An aspartate on an exposed loop, just past a nonpolar run of methionine, proline and valine, is the landmark of this site on sarcosine oxidase subunit gamma from Rhodobacterales. Nearby lie a helix and an arginine-rich strand.

Target sequence: MSDHRTPLGGASRDGRVRVEEMPRRGMITLRGDLSDATFAGTVTALSGTGMPGQRKVELADGGLLAWMSPDELLLVMPPEDVAGALDRIASDLSGQHHLAAEVTDARAVLRLSGEDAAVRETLGKLMPVDFAPGAFGPGDIRRTRLAQVPAAVWCVAPGDFGVICFRSVAEYVYAALTNAAAEGGAVGHY

Starting minibinder, 66 residues: MTEFEKLAKILLELAKKDEDRDVLEDIKEDILRILERMEKTDNEELREYYYNQIKMAIEVLEEEAA

This is the structural model for those sequences.
């Protein structure tokens, strides 16, 4: 079922790998002191995970908590939970400098799935990341460029990768990924 | 040394000098491994794959250096 509120309306395409927009996800961008005990305690209680380390993502049932920069996290959860999460963050962190903003409809989240080597090869055509399995595996994230636009990529499991970008460039990112995933492009990189 | 390797090494030296910038730190180790893999293969399609990754990294580094 497509969700017309998401940037791509639930678009998907099969090539050497499958590229698809994920169902609508609740998302909060968070800035603050990631080492502060109150900040970390509030955020991990909401995510149901531990705090991610540098360039890591913590995966949970129904969501994730991603390291985006030294002072920035992305919290992903069911969309219906976002309002309550924002209220809790505001209450718990009222005594310290922070930013929390809902970005549910301001981002596109895509999934690449299929044969692990093919997924990594597809992404490597577009991103300056070492996707070799020993260098980039489950729980790793990189924020960089995908072709000409900012994006982040993470590994959930072999052959199961996520990509997030701004809504305004979602169609560009989807087109770039589906083109890179087109059949006939394999050279055995991984 | 090819022009390719020369440019990549210059930009890698810039990345090494700028340890405190998040973007440069994120791609620093990746650039070195990708360059090494490119230098170790005679497969032209694979070399072009790695070259394009290094070219993308150079563009990011040049934008951050400006």
């Amino acid at each position: 079922m497509s969700d017309h509120r998401t940037p791509l309306g639930g678009a998907s395409r099969d090539g050497r790998v499958r590229v698809e927009e994920m169902p609508r996800r609740g998302m909060i961008t968070l800035r603050g002191d990631l080492s502060d005990a109150t900040f970390a305690g509030t955020v991990t209680a909401l995510s149901g995970t531990g705090m991610p380390g540098q360039r890591k993502v913590e995966l949970a049932d129904g969501g994730l908590l991603a390291w985006m920069s030294p002072d920035e996290l992305l919290l992903v959860m069911p969309p219906e939970d976002v309002a309550g999460a924002l209220d809790r963050i505001a209450s718990d962190l009222s005594g310290q400098h922070h930013l929390a903003a809902e970005v549910t409809d301001a981002r596109a989240v895509l999934r690449l799935s299929g044969e692990d080597a093919a997924v990594r090869e597809t992404l490597g055509k577009l991103m300056p990341v070492d996707f070799a399995p020993g260098a980039f595996g489950p729980g790793d994230i990189r924020r960089t460029r995908l072709a000409q636009v900012p994006a982040a990529v993470w590994c959930v499991a072999p052959g199961d990768f996520g990509v997030i970008c701004f809504r305004s460039v979602a169609e560009y990112v989807y087109a770039a990924l589906t083109n890179a995933a087109a059949e006939g492009g394999a050279v055995g990189h991984y | 040394m090819t022009e390719f390797e020369k440019l990549a090494k210059i930009l890698l030296e810039l990345a090494k000098k700028d340890e405190d910038r998040d973007v440069l730190e994120d791609i620093k180790e990746d650039i070195l491994r990708i360059l090494e893999r490119m230098e170790k293969t005679d497969n032209e399609e694979l070399r072009e794959y790695y070259y394009n990754q290094i070219k993308m990294a150079i563009e990011v580094l040049e934008e951050e250096a400006a």

All structures and binding effects here are computed rather than measured. At the start, the binder's helix 2 surrounds the landmark, Asp130, with Asp30, Arg33, Ile34 and Arg37. Its helix 3 sets Tyr49 against the target helix and hydrogen-bonds to the loop backbone through Gln53. Each round makes substitutions in the template, the best binder so far.

## Round 1: V23E

Problem: Is predicted binding diminished in the V23E variant?

Solution: No, it is enhanced. On helix 2, Val23 has no lasting contact, whereas Glu23 grazes the target's Arg143. The contact is marginal, but a negative charge probably suits this arginine-rich strand. The variant becomes the template.

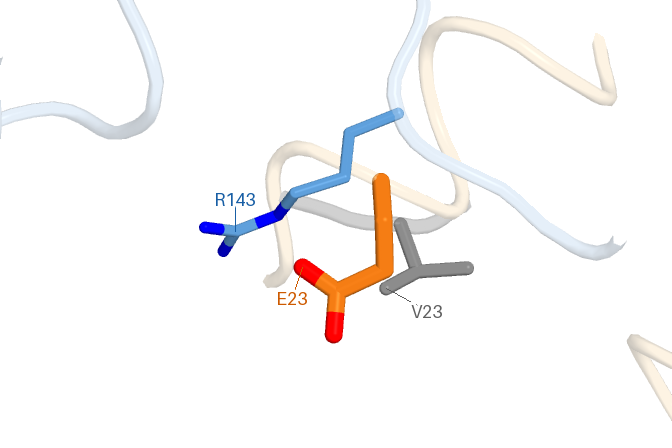
V23E beside target Arg143, with the old side chain gray, the new one orange and target residues blue. Here and below, any dashes link polar atoms that lie close in one sampled model; the text counts only contacts that most of the models share.

## Round 2: Y49F

Problem: Does Y49F compromise modelled binding relative to the template?

Solution: No, it roughly matches it. Removing the hydroxyl costs a hydrogen bond to target Tyr190, and contact with His189 also goes, but the ring still rests on Gly124, Lys125 and Tyr190. The hydroxyl appears dispensable. The template is unchanged.

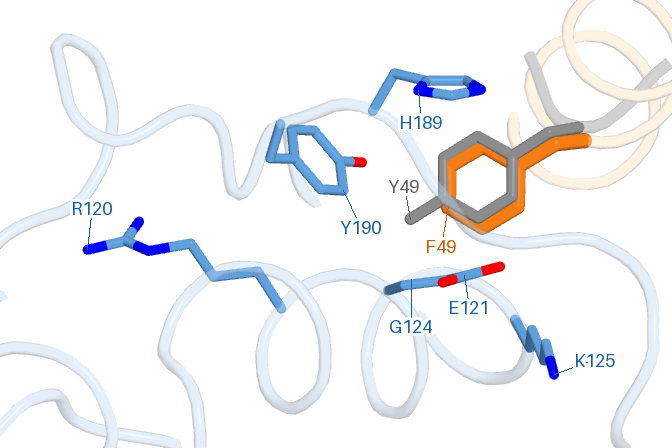
Y49F among target Gly124, Lys125, His189 and Tyr190.

## Round 3: I31M and I34V

Problem: In what direction, if any, do I31M and I34V move predicted binding?

Solution: Sharply upward. On helix 2, Met31 reaches target Pro128 and Val129, where Ile31 has no steady contact, and Val34 preserves the packing against Asp130. Binder Glu23 gains a salt bridge to target Arg145 as Glu63 loses one. Flexible methionine covering the nonpolar loop is a plausible cause, though neither substitution is tested alone. Both are carried forward.

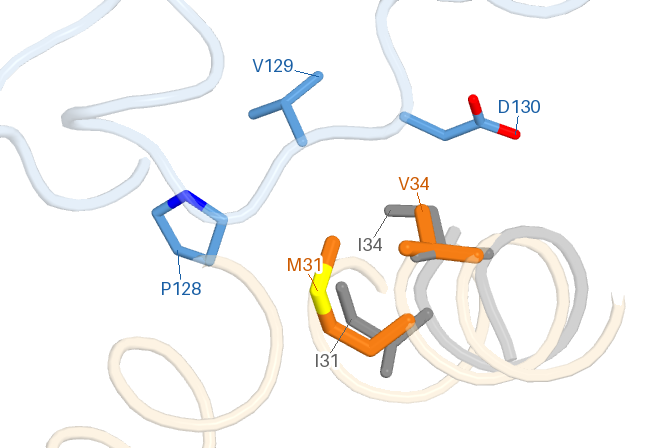
I31M and I34V against target Pro128, Val129 and Asp130.

## Round 4: A57Y and E59Y

Problem: Suppose A57Y and E59Y enter helix 3. What happens to computed binding?

Solution: It decreases greatly. Ala57 only brushes target Pro128, while Tyr57 presses on it and hydrogen-bonds to the loop backbone. However, Tyr59 forfeits the hydrogen bond to target Gln148, and binder Met31 and Glu23 lose their links to Pro128 and Arg145, respectively. A bulky ring may crowd the loop. The template stands.

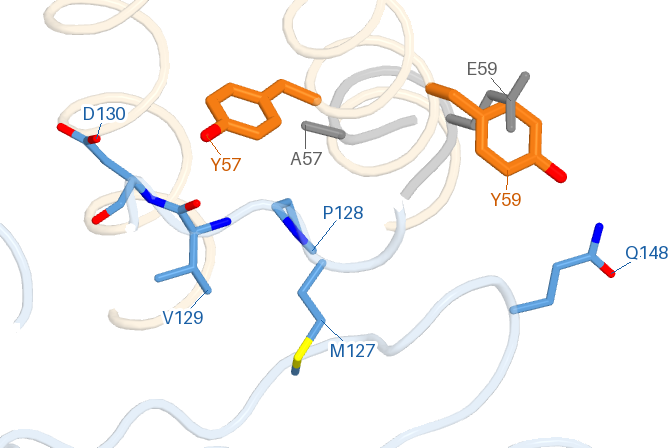
A57Y and E59Y near target Pro128, Val129, Asp130 and Gln148.

## Round 5: A65L

Problem: Is binding expected to be diminished by A65L?

Solution: Yes, it is diminished. Neither side chain, near the end of helix 3, holds a target contact. Binder Asp22 loses a salt bridge to target Arg55, and binder Glu59 its bond to Gln148, but no local contact explains why. Ala65 stays.

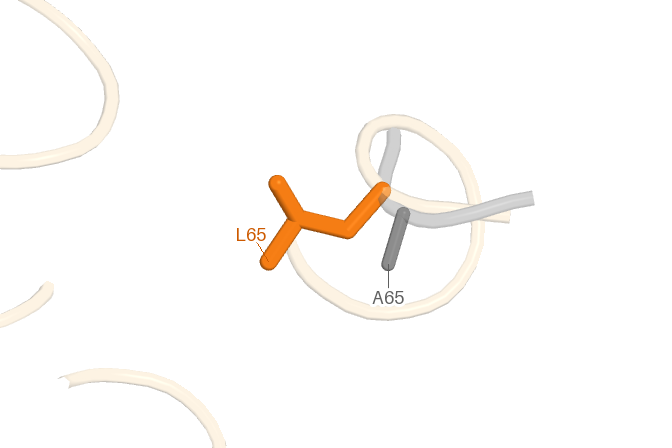
A65L, with no target residue close enough to draw.

## Round 6: E59Q

Problem: Does E59Q compromise predicted binding?

Solution: No, it is about level with the template. The amide hydrogen-bonds to target Gln148 as the carboxylate does, so charge seems unnecessary here. Binder Asp22 again loses its bridge to target Arg55, suggesting that this loss alone does not explain round 5. The template keeps Glu59.

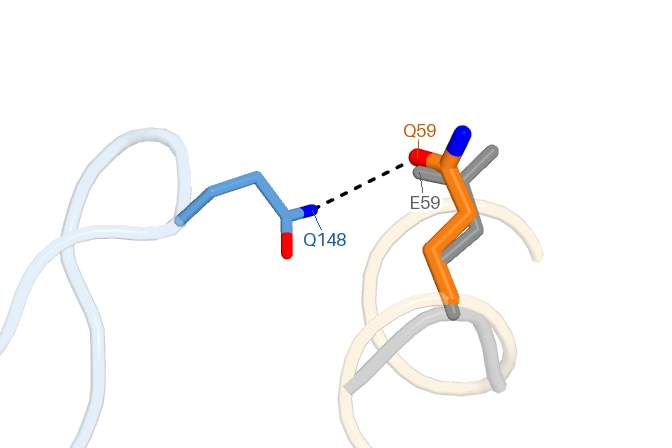
E59Q beside target Gln148.

## Round 7: E25I, D26G, Y49F and E59D

Problem: Which way, if any, do E25I, D26G, Y49F and E59D move modelled binding?

Solution: Upward. Gly26 gives up the aspartate's salt bridge to target Arg55, which Ile25 now grazes. Phe49 packs on the target helix without tyrosine's hydrogen bonds, and the shorter Asp59 hardly reaches target Gln148. Meanwhile, binder Glu29 pairs with Arg55, and binder Asp22 gains contacts with target Gln54 and Trp67. Removing a side chain may let helix 2 resettle, but the credit cannot be divided. All four join the template.

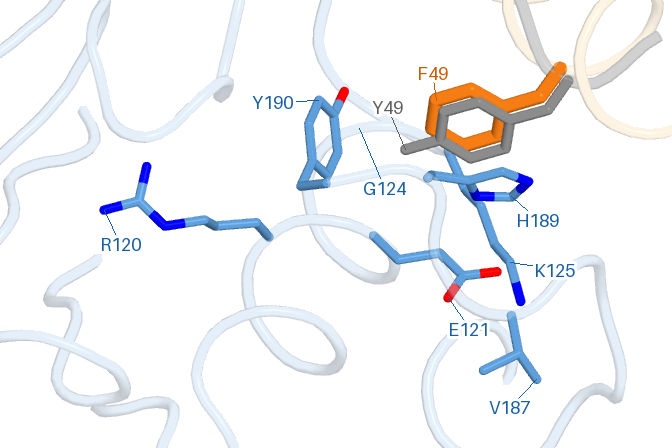
Y49F among target Glu121, Gly124, His189 and Tyr190.

## Round 8: E23L

Problem: If E23L is introduced, what happens to predicted binding?

Solution: It decreases. Glu23 lies along target Arg143 and Thr144 and forms a salt bridge with Arg145; leucine retains only Thr144. New contacts from binder Asp18 and Glu19 do not make up the difference. Together with round 1, this suggests that the strand prefers an acid to a hydrocarbon. Glu23 stays.

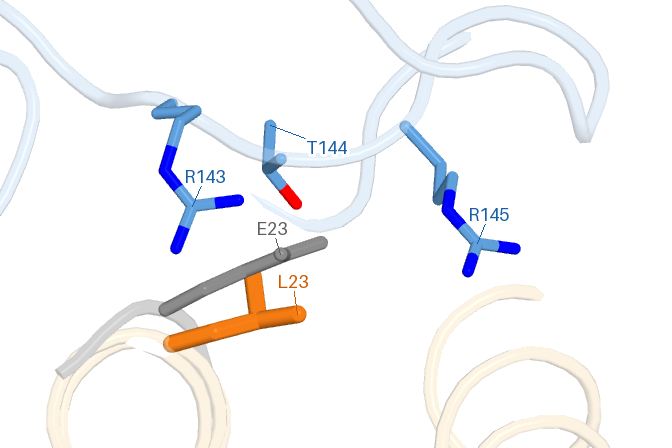
E23L beside target Arg143, Thr144 and Arg145.

## Round 9: G26Q and E64A

Problem: Is computed binding diminished with G26Q and E64A?

Solution: No, it is essentially unchanged. Where glycine scarcely makes contact, Gln26 packs against target Arg55 and Arg142 and hydrogen-bonds to Arg142 and the Arg143 backbone. Ala64, on helix 3, loses the glutamate's salt bridge to target Arg145. Gain and loss may cancel, or both may be minor. Neither substitution is kept.

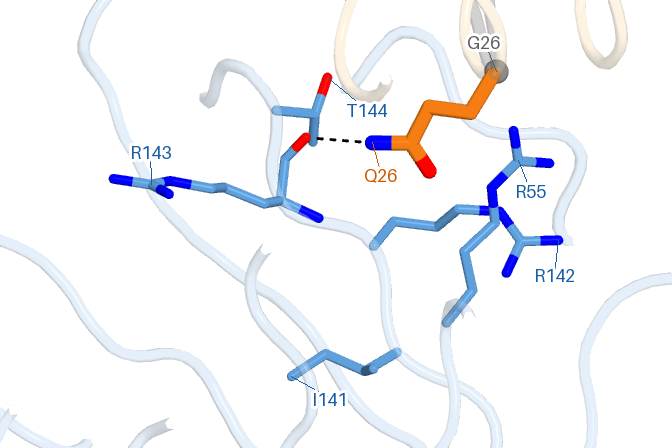
G26Q near target Arg55, Arg142 and Arg143.

## Round 10: E23L and E63Y

Problem: Do E23L and E63Y compromise predicted binding?

Solution: Yes, severely. Both glutamates lose their salt bridges to target Arg145, leaving Leu23 against Thr144 and Tyr63 against the arginine. The drop exceeds that for E23L alone, suggesting that a ring at binder position 63 is a poor replacement for charge, at least alongside Leu23. The template stands.

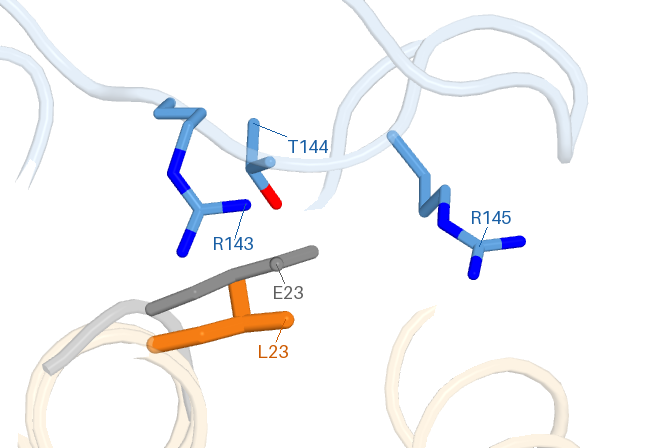
E23L with target Arg143, Thr144 and Arg145.

## Round 11: E23L, R33I, F49L and Q53Y

Problem: In what direction, if any, do E23L, R33I, F49L and Q53Y shift expected binding?

Solution: Steeply downward. The variant cannot be placed reliably, so its contacts are unknown. Besides including the unfavorable E23L and removing the Phe49 ring, it replaces Arg33, which pairs with target Asp130, and Gln53, which bonds to the backbone of target Met127 and Val129. These polar losses may add up. Nothing is carried forward.

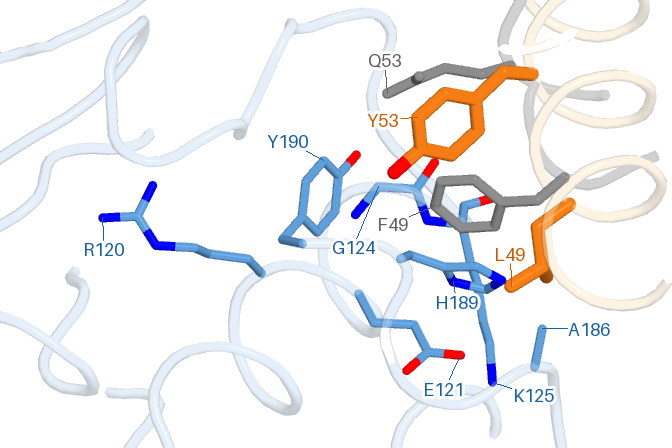
Q53Y and F49L laid onto the template's pose, near target Glu121, Gly124, Lys125 and Tyr190.

## Round 12: D22E and I27Y

Problem: Suppose helix 2 receives D22E and I27Y. What happens to modelled binding?

Solution: It falls a long way. Glu22 keeps target Gln54 and Pro70 but loses Trp67 and trades the Arg55 salt bridge for a backbone hydrogen bond. Tyr27 keeps target Pro128 and adds a bond to Thr144, while binder Glu23 loses both Thr144 and Arg145. Tyrosine may displace that neighbor, although either substitution could be responsible. Both are dropped.

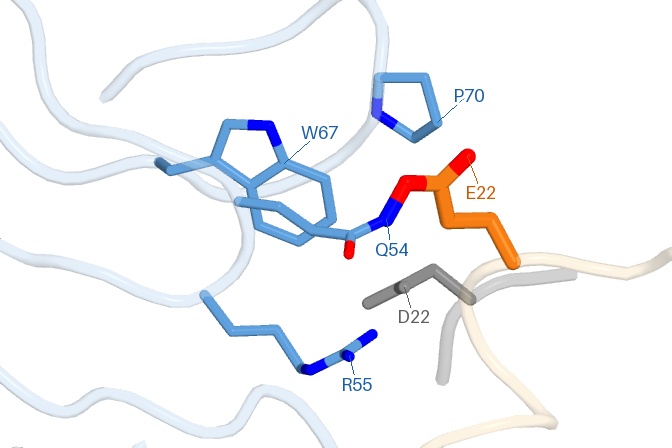
D22E among target Gln54, Arg55, Trp67 and Pro70.

## Round 13: R37E and D59Q

Problem: Is predicted binding diminished in the variant with R37E and D59Q?

Solution: Yes, greatly, and no dependable pose emerges. In the template, Arg37 forms a salt bridge with target Asp130, while Asp59 merely skims Gln148. Since glutamine at position 59 is tolerated in round 6, the likelier cause is the charge reversal, which would set one acid against another. The template is retained.

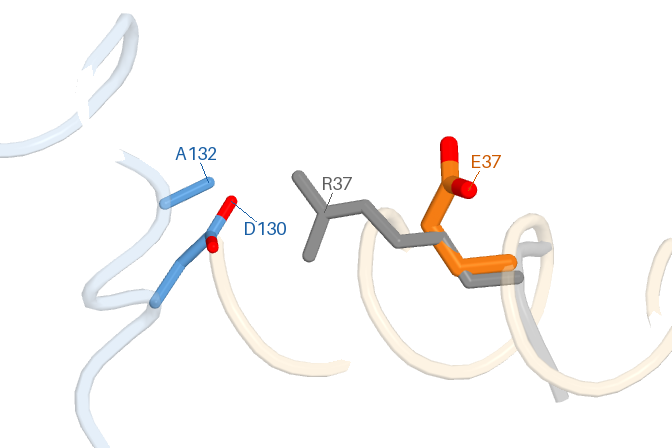
R37E laid onto the template's pose, beside target Asp130 and Ala132.

## Round 14: G26L, D30I, L46F and F49Q

Problem: Do G26L, D30I, L46F and F49Q compromise computed binding?

Solution: Yes, heavily, and the binder's placement becomes uncertain. Isoleucine cannot reproduce Asp30's salt bridge to target Arg142 or its hydrogen bond to the Asp130 backbone. Leu26 would put a nonpolar group near target arginines, and the other substitutions alter side chains resting on target His189. Any of these could contribute, and none is kept.

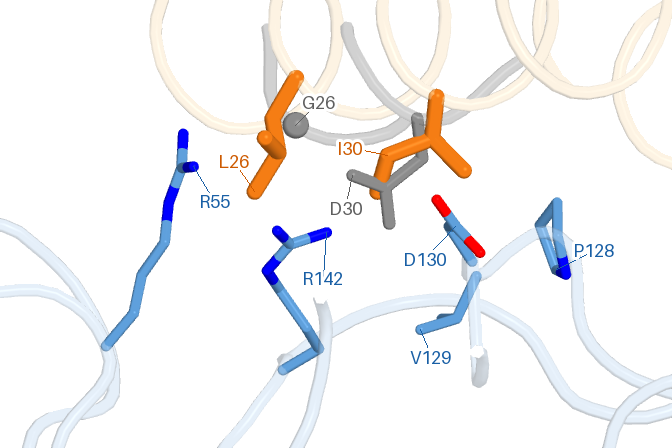
D30I and G26L laid onto the template's pose, near target Arg55, Asp130 and Arg142.

## Round 15: I27L, D30A, M31F and E64K

Problem: Where, if anywhere, do I27L, D30A, M31F and E64K move predicted binding?

Solution: Far downward, with no trustworthy pose to inspect. The binder again lacks the Asp30 carboxylate, the side chains covering target Pro128 change shape, and lysine replaces an acidic partner of target Arg145. The overlap with round 14 hints that Asp30 matters, without isolating it. The template stands.

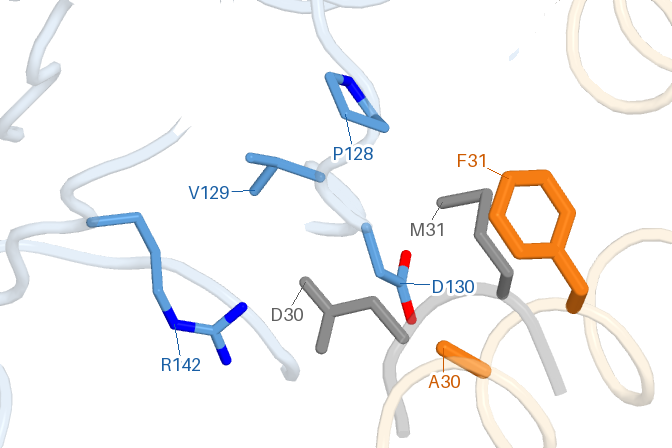
D30A and M31F laid onto the template's pose, near target Pro128, Val129, Asp130 and Arg142.

## Round 16: F49L

Problem: If F49L is introduced alone, what happens to expected binding?

Solution: It stays about the same. Leucine keeps target Gly124 and picks up Lys125, while losing the ring's contacts with Glu121, His189 and Tyr190. Aromaticity seems optional, so F49L alone is unlikely to explain round 11. The template keeps Phe49.

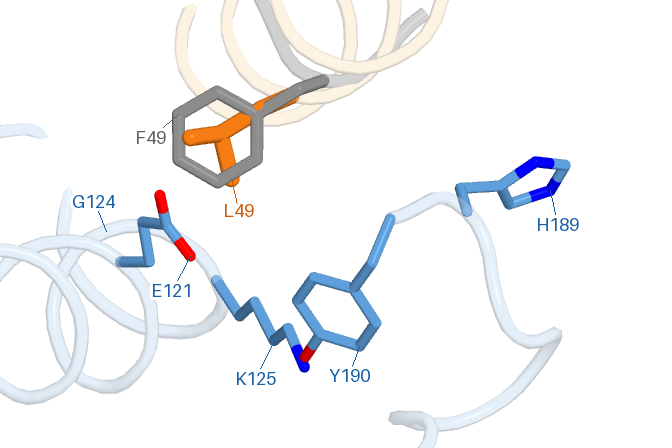
F49L among target Glu121, Gly124, Lys125, His189 and Tyr190.

## Round 17: I27V and E29N

Problem: Is modelled binding diminished by I27V and E29N?

Solution: Yes, by a wide margin, and the complex cannot be modelled with confidence. Valine shortens the side chain lying on target Pro128, and asparagine removes the charge paired with target Arg55. Either modest change, or both together, may loosen helix 2. Neither is adopted.

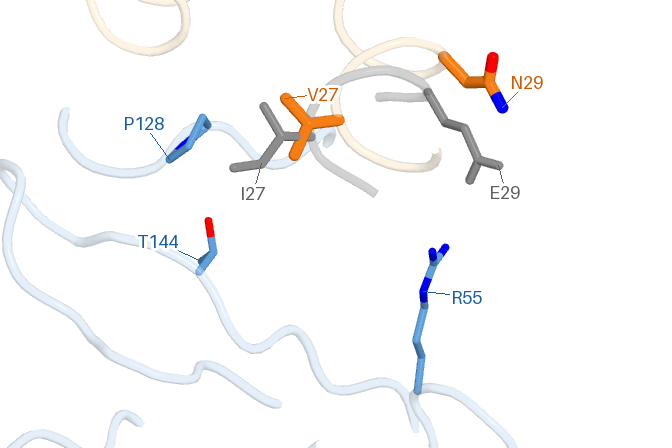
I27V and E29N laid onto the template's pose, near target Arg55, Pro128 and Thr144.

## Round 18: I27M and L46E

Problem: Do I27M and L46E compromise predicted binding?

Solution: No, the variant roughly matches the template. Methionine covers target Pro128 as isoleucine does. On helix 3, Glu46 exchanges leucine's packing on target His189 for glancing contact with Val187, Gly188 and His189, suggesting a tolerant edge of the interface. The template is unchanged.

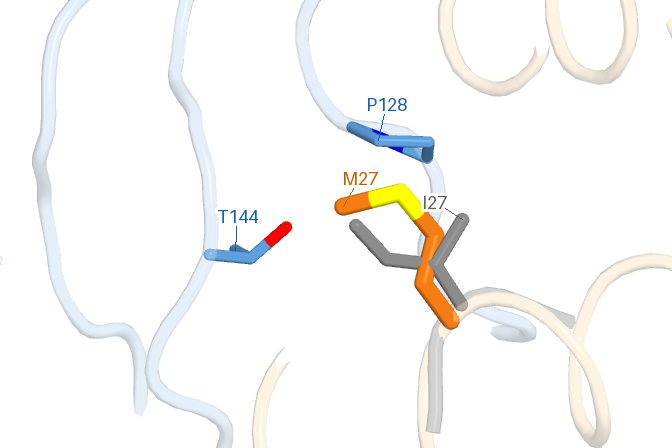
I27M beside target Pro128 and Thr144.

## What the predictions favor

The best design is the template from round 7, predicted to bind far better than the start. It carries V23E, E25I, D26G, I31M, I34V, Y49F and E59D.

Final sequence: MTEFEKLAKILLELAKKDEDRDELIGIKEDMLRVLERMEKTDNEELREFYYNQIKMAIDVLEEEAA

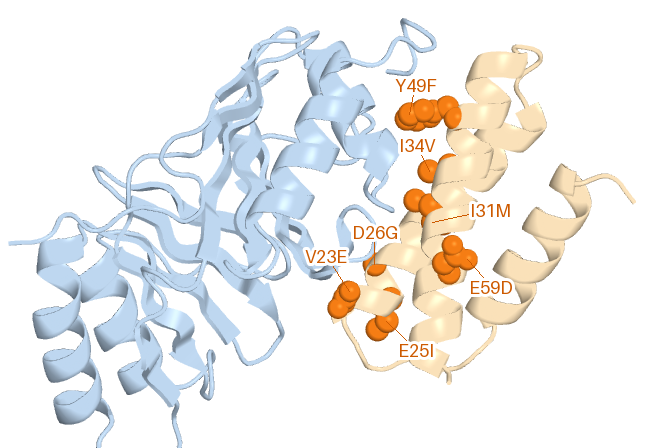
The final complex, with the target pale blue, the binder pale orange and side chains that differ from the start as orange spheres.

The predictions favor a nonpolar center ringed by matched charges. At the center, the binder covers target Pro128 with isoleucine or methionine at 27 and methionine at 31, while Gln53 bonds to the loop backbone. Around it, binder Arg33 and Arg37 meet target Asp130, and acids face the target's arginines: 22 and 29 for Arg55, 30 for Arg142, and 23 and 63 for Arg145. Glu23 has the most direct support, as the other preferences are inferred from contacts and combined substitutions.

Binder position 49 accepts tyrosine, phenylalanine or leucine, and positions 26, 46, 59 and 64 allow some variation. The predictions argue against removing or reversing the central charge pairs and, more tentatively, against shortening residue 27 or crowding target Pro128 with tyrosine at 27 or 57.